# Mutating a nanobody against a Halobacteriales BRCT domain-containing protein

The target is a BRCT domain-containing protein from Halobacteriales, possibly one domain of it.

Target sequence: MGTALTDSKEKPDTRLPMTYVSHTVRSLCRDPIPDETVRLVLTFGEDASSGKIAEAVESLGGEVVRELQFDRLLVEVDQSELDAVCELDGVTAVETDAVLDQT

Starting nanobody, numbered sequentially like the target: QVQLQESGGGLVQAGGSLRLSCAASGRGFRLNYMGWFRQAPGKEREFVAAISMSSGYSNYADSVKGRFTISRDNAKNTVYLQMNSLKPEDTAVYYCAADTTDEYGNLSNYWGQGTQVTVSS

Here is the predicted structure of the unmutated complex.
Amino acid sequence: MGTALTDSKEKPDTRLPMTYVSHTVRSLCRDPIPDETVRLVLTFGEDASSGKIAEAVESLGGEVVRELQFDRLLVEVDQSELDAVCELDGVTAVETDAVLDQT
Amino acid sequence: QVQLQESGGGLVQAGGSLRLSCAASGRGFRLNYMGWFRQAPGKEREFVAAISMSSGYSNYADSVKGRFTISRDNAKNTVYLQMNSLKPEDTAVYYCAADTTDEYGNLSNYWGQGTQVTVSS
């Protein structure tokens, strides 16, 4: 993260895909609540396998709750693993389940 | 029950533009995501674009990035697909799809009936 609110000094990295991480997930990454889980909606790219992503989530101790439409998975992970989830191969976006409004 | 109605399809020359619309109607639901799939003759249905109705985050198939833009109007429960720089390869039936949550918290998926887009060379 840059040091200024108007951080525009870094050029886009055109050599690597960028993972979109919602503001809420970024905040949890910085200040995770110990021993608490969070439900995430993961979006994966065209070349990714939902099965491989599911296995990667499970290897981090998480759980796949269900498959969603539009190449997405609903997962539950310990907040301490959020950084690792955001770095998973094939994951192009990470959001909390607030986007689903479970009630 | 949720109903999805597509409009805006048609015939256009290569390099041209079209704008598709999809309006969701019904009672007792919240739209989570809406998006578009397409199916060309003899091919499997493929993802085109989707948008989060709550955050506006959008994602696209690689084949359409930079040419297509998805957008939303939450007041009308409607999404739009602006298709620019159309190629003959974009010829397909375009289907709107929605991911919803009902008043009991149940997730459901809905599909429109499709709108034909034909791009002539």

All structures and binding outcomes here are computed predictions, not measurements.

## Round 1: T101A

The binder's CDR3 residue T101 hydrogen-bonds to the backbone of target L100. Alanine here is predicted to be harmful, and no reliable pose emerges. Losing the threonine hydroxyl is a plausible cause. The starting design remains the template, the best design so far.

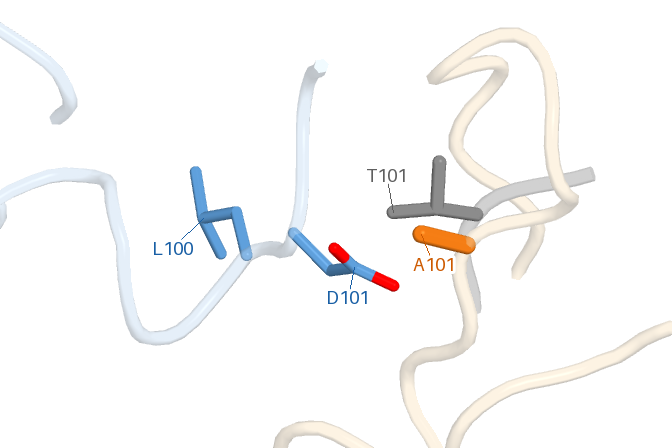
T101A near target L100 and D101, with the old side chain gray, the new one orange and target residues blue. In every panel, a dashed line is a polar contact in that particular model; the discussion ignores those that don't recur across predictions.

## Round 2: Y57L and A98L

Binder Y57, in CDR2, rests against target Y20 and A93, while A98 in CDR3 grazes target Q69 and F70. The double mutant ranks worse and has no dependable pose. Leucine may cover less surface at 57 or crowd position 98.

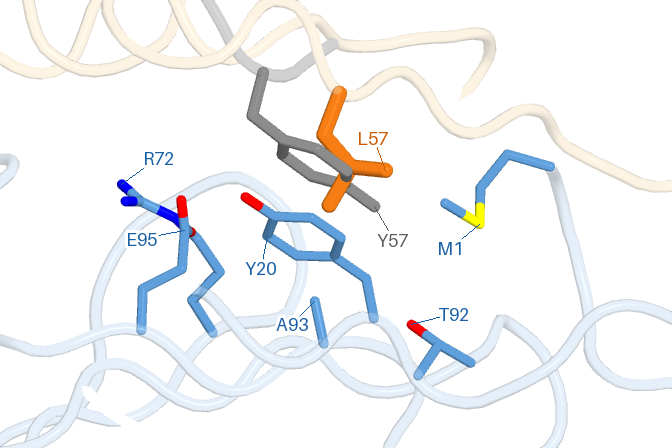
Y57L among target Y20, R72, T92, A93 and E95.

## Round 3: E103D

Binder E103, in CDR3, has no persistent contact with the target. Shortening it is predicted to stabilize the complex greatly, and the mutant becomes the template.

D103 makes no lasting contact either, so the effect is probably indirect. In CDR2, S52 takes over from Y33 in hydrogen-bonding to target E95, while S55 and Y57 gain contact with target Y20 and T43, respectively.

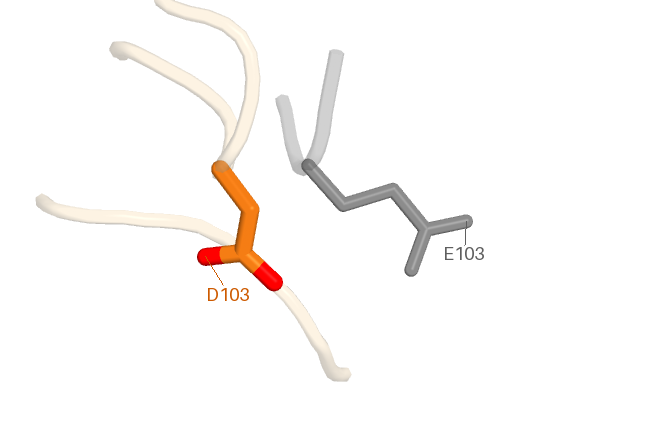
E103D, with no target residue close enough to draw.

## Round 4: D99E

Binder D99, in CDR3, lies against target Q69 and hydrogen-bonds to it. With glutamate, the modelled interface deteriorates, and the template stands.

E99 forms a salt bridge with target R72, but the bond to target E95 reverts from S52 to Y33, and Y57 leaves target T43. In this setting, the new ion pair apparently costs the CDR2 fit.

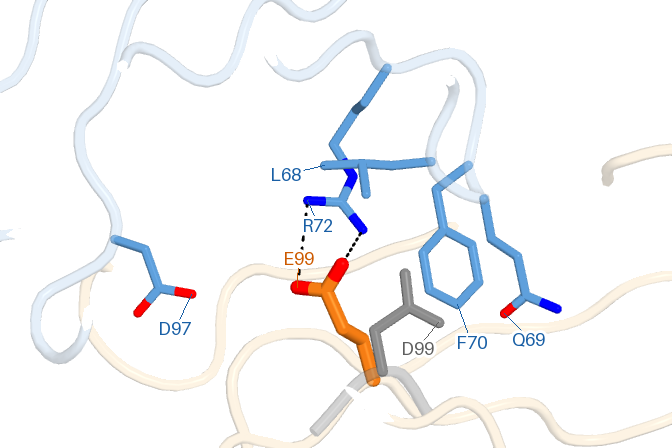
D99E beside target Q69, F70 and R72.

## Round 5: S52P, T101L, Y104F and L107V

Binder S52 hydrogen-bonds to target E95. In CDR3, T101 brushes target V99, Y104 has no stable partner, and L107 meets target R66 and V99. The combination ranks far worse, with no trustworthy pose. Proline cannot donate serine's hydrogen bond, though any of these mutations could be responsible.

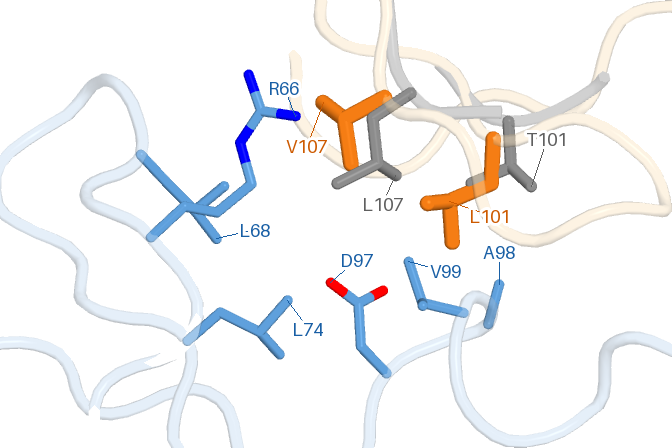
L107V and T101L, laid onto the template's pose, near target R66, L68 and V99.

## Round 6: R30Y, Y33S, A50P and D99S

In CDR1, R30 bonds to the backbone of target A98, and Y33 contacts target V41, F70, R72 and D97. Binder A50 touches target F70, and D99 bonds to target Q69. These mutations are predicted to be very harmful, leaving the pose uncertain. Removing the ring at 33 may open a cavity, but its effect is not isolated.

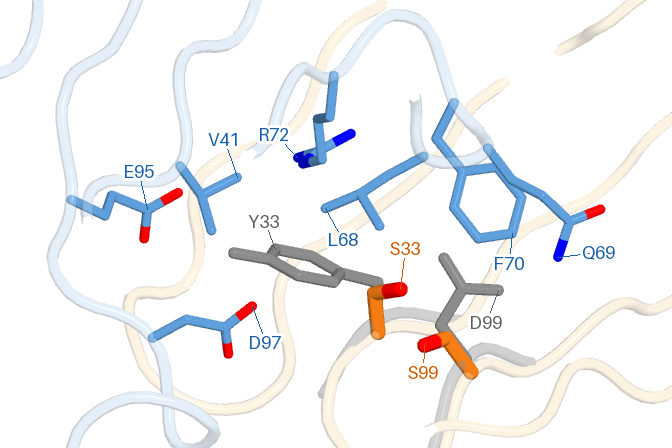
Y33S and D99S, laid onto the template's pose, near target V41, Q69, F70 and R72.

## Round 7: S55A

Binder S55 sits against target Y20 and hydrogen-bonds to target E95. Alanine is predicted to destabilize the complex severely, and no convincing pose remains. Only a hydroxyl is removed, which suggests that the target's carboxylate needs this donor.

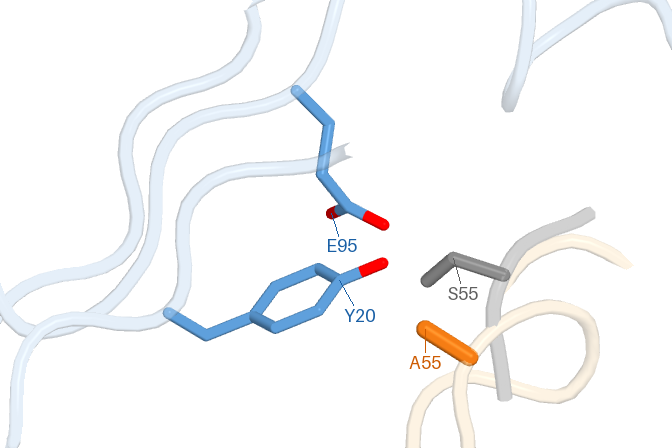
S55A with target Y20 and E95.

## Round 8: M34Y and G105A

Binder M34, in CDR1, only skims target F70, and G105 in CDR3 has no regular contact. The modelled interface deteriorates sharply, so the pair is dropped. Neither position gains a partner, and D99 loses its packing against target Q69, which hardly explains so large a change.

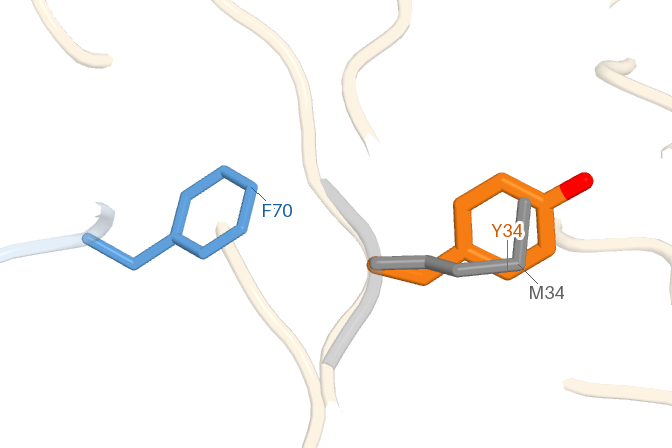
M34Y near target F70.

## Round 9: Y33H, M34Y, Y104D and G105A

Binder Y33 lies against target V41, F70, R72 and D97, hydrogen-bonding to the last. M34 skims target F70, while Y104 and G105 make no lasting contact. The modelled interface improves, and all four mutations enter the template.

H33 retains the contacts with target V41, F70 and R72, and the other new residues remain peripheral. Binder S52, D99 and T100 gain hydrogen bonds to target R72, Q69 and R66, respectively, while framework D62 leaves target E46. The loops may have settled differently.

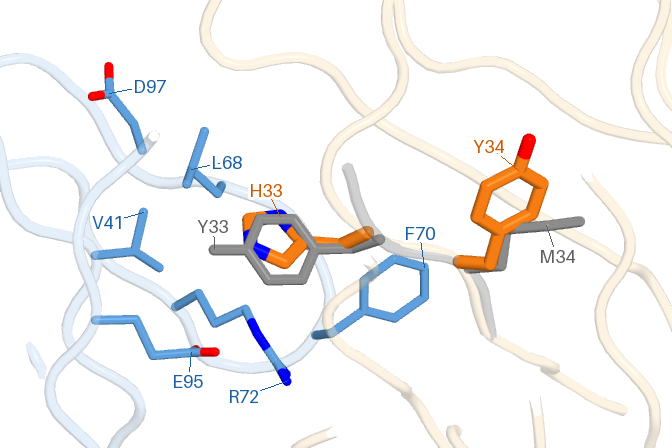
Y33H and M34Y near target V41, F70 and R72.

## Round 10: F29Y

Binder F29, in CDR1, has no consistent target partner. Tyrosine is predicted to be harmless but no better, and F29 stays. Y29 also finds no partner, so its hydroxyl presumably adds nothing.

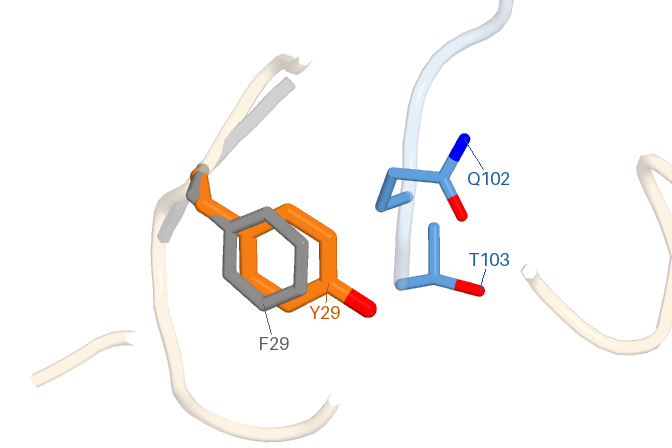
F29Y near target Q102 and T103.

## Round 11: H33Y

Binder H33 nestles against target V41, F70 and R72. Restoring tyrosine leaves the ranking about level, and H33 is retained.

Y33 adds a bond to target E95, while S52 loses its bond to target R72. Either ring seems adequate. This variant differs from that of round 8 only by Y104D, which points to that mutation as the useful one in round 9, although direct contacts do not explain why.

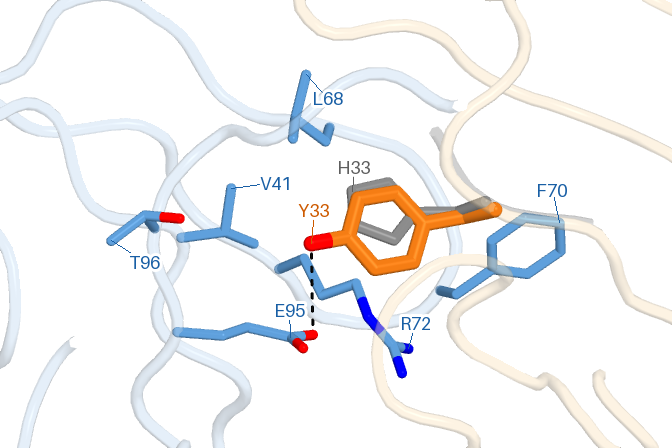
H33Y among target V41, F70, R72 and E95.

## Round 12: S52H, A97T, A98L and D99H

Binder S52 bonds to target R72 and E95, A97 touches target F70, and A98 and D99 both bond to target Q69. The mutant ranks much worse and yields no credible pose. Every replacement is larger, so crowding is a reasonable guess.

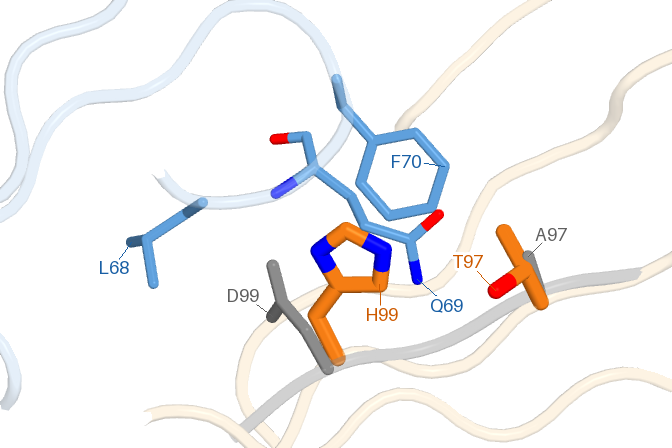
D99H and A97T, laid onto the template's pose, beside target L68, Q69 and F70.

## Round 13: Y34M, Y57V, T101A and N109D

Binder Y34 brushes target F70, and Y57 covers target Y20, T43 and A93. T101 contacts target L68, L74 and D97, with a backbone bond to target R39. N109, in CDR3, meets target Q69. The set is predicted to be strongly destabilizing, with no settled pose. Trimming Y57 and T101 probably sacrifices packing, consistent with the first two rounds.

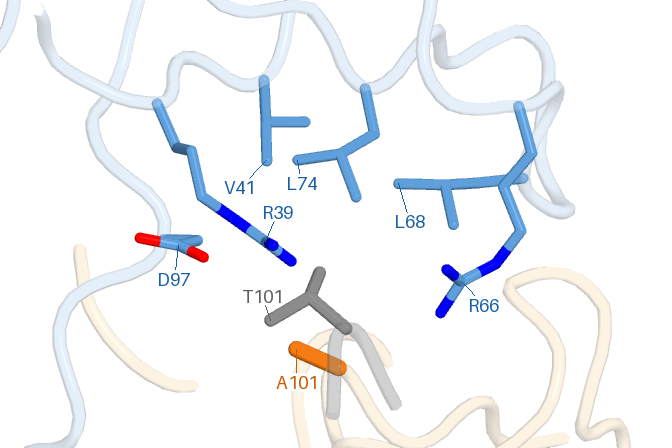
T101A, laid onto the template's pose, among target R39, L68, L74 and D97.

## Round 14: S55G

Binder S55 still touches target Y20 and bonds to target E95. The glycine variant ranks worse and is set aside. G55 scarcely reaches Y20 and loses the E95 bond. As with alanine, the missing hydroxyl is the likely cost.

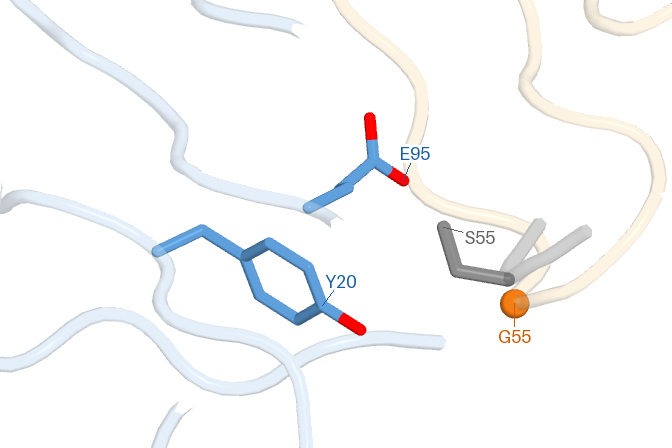
S55G with target Y20 and E95.

## Round 15: M53W and D99E

Binder M53, in CDR2, grazes target L100, and D99 rests on target Q69, bonding to its backbone. Together the mutations are predicted to be helpful, giving a new template.

W53 lies against target Q102, which binder F29, L31 and Y34 now also engage. E99 keeps the backbone bond and spreads across target L68, Q69 and F70, without the salt bridge of round 4. Glutamate's value evidently depends on its surroundings, and neither mutation can take sole credit.

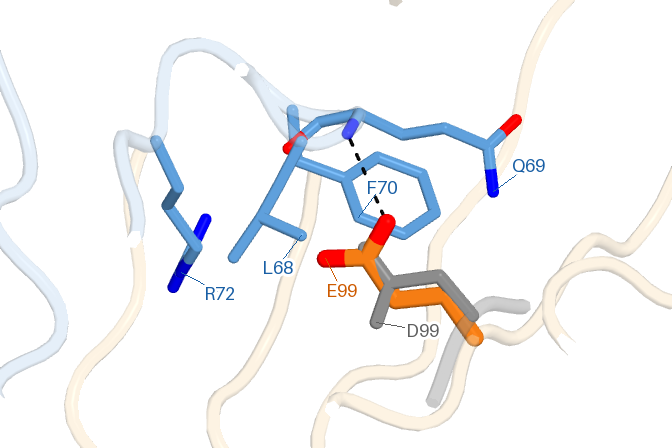
D99E against target L68, Q69, F70 and R72.

## Round 16: F29Y, S52L, D102A and N109M

Binder F29 now touches target Q102 and T103. S52 bonds to target R72 and E95, the backbone of D102 in CDR3 to target R66, and N109 to target Q69. The modelled interface deteriorates markedly, and the template is unchanged.

L52 and M109 keep their neighbours but lose the hydrogen bonds, while Y29 and A102 make only glancing contact. Putting nonpolar side chains against polar partners probably contributes.

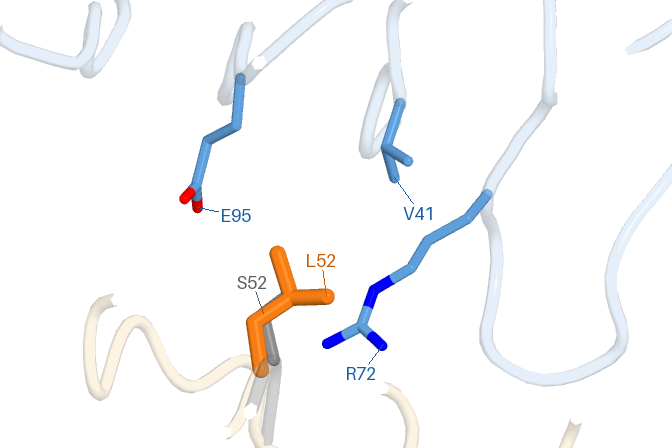
S52L beside target V41, R72 and E95.

## Round 17: G35D and S54D

Binder G35, in CDR1, lightly touches target F70, and S54 in CDR2 bonds to the backbone of target A98 and L100. The pair is predicted to be highly damaging, and the pose becomes unreliable. Aspartate may bury a charge at 35, or be repelled by nearby target E95 at 54.

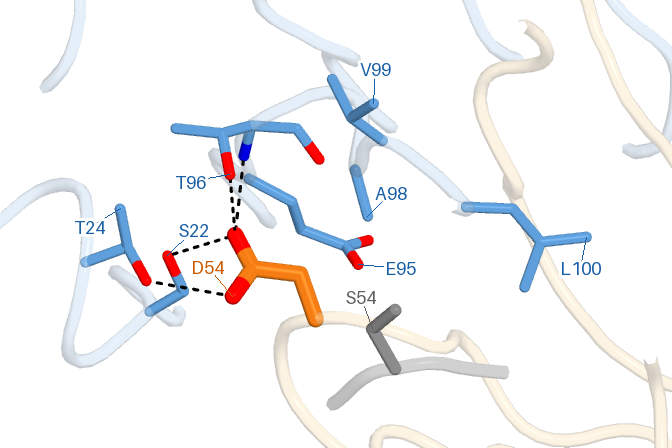
S54D near target E95, A98, V99 and L100.

## Round 18: E99T

Binder E99 spans target L68, Q69 and F70 and bonds to the Q69 backbone. Threonine ranks far worse and is not kept.

T99 still bonds to Q69 but loses the packing, and binder F29, L31 and Y34 release target Q102. The short, branched side chain seems unable to support this arrangement.

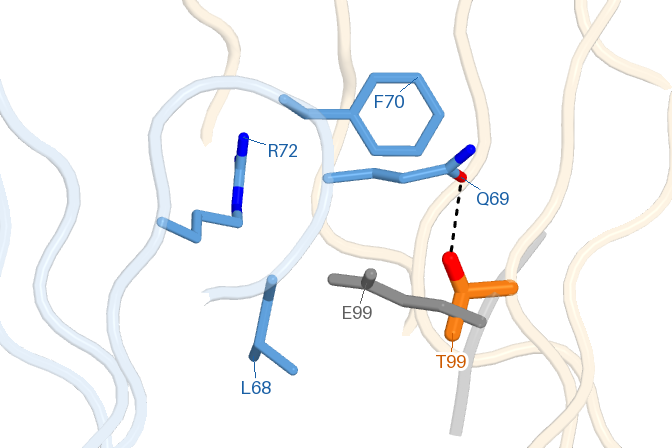
E99T beside target L68, Q69, F70 and R72.

## The resulting design

The best design is the round 15 template, carrying Y33H, M34Y, M53W, D99E, E103D, Y104D and G105A. It ranks far better than the start, with a confidently predicted interface.

Final sequence: QVQLQESGGGLVQAGGSLRLSCAASGRGFRLNHYGWFRQAPGKEREFVAAISWSSGYSNYADSVKGRFTISRDNAKNTVYLQMNSLKPEDTAVYYCAAETTDDDANLSNYWGQGTQVTVSS

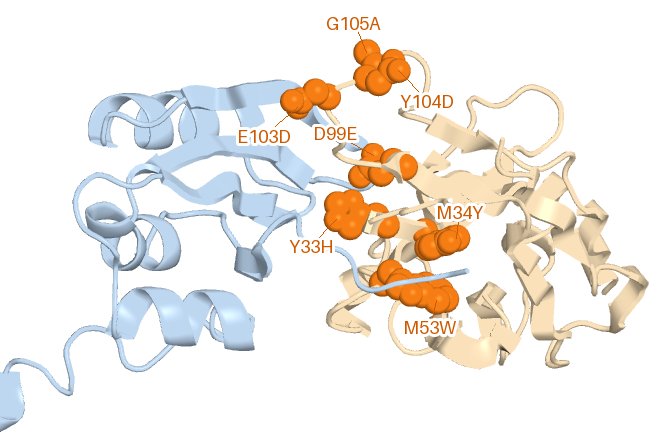
The final complex, with the target pale blue, the binder pale orange and mutated side chains as orange spheres.

## What the target wants

The predictions favor enclosing target F70 with binder rings at 33, 37 and 47 and small alanines at 50 and 97. Histidine and tyrosine serve about equally at 33. Target R72 and E95 suit small polar partners, binder S52, S55 and N59, with the clearest evidence for the S55 hydroxyl. Binder Y57 covers the neighbouring patch around target Y20.

In CDR3, the models favor T101 against target L68 and L74, and aspartates at 103 and 104. Both aspartates seem to help indirectly at first, though D103 ultimately pairs with target R39. Binder E99 is favored together with W53, which joins F29 and Y34 around target Q102.

The predictions argue against removing hydroxyls at 55 or 101 and against threonine at 99. More tentatively, because these mutations come in groups, they disfavor replacing S52, shrinking Y57, and placing bulk or charge at the small residues lining the interface.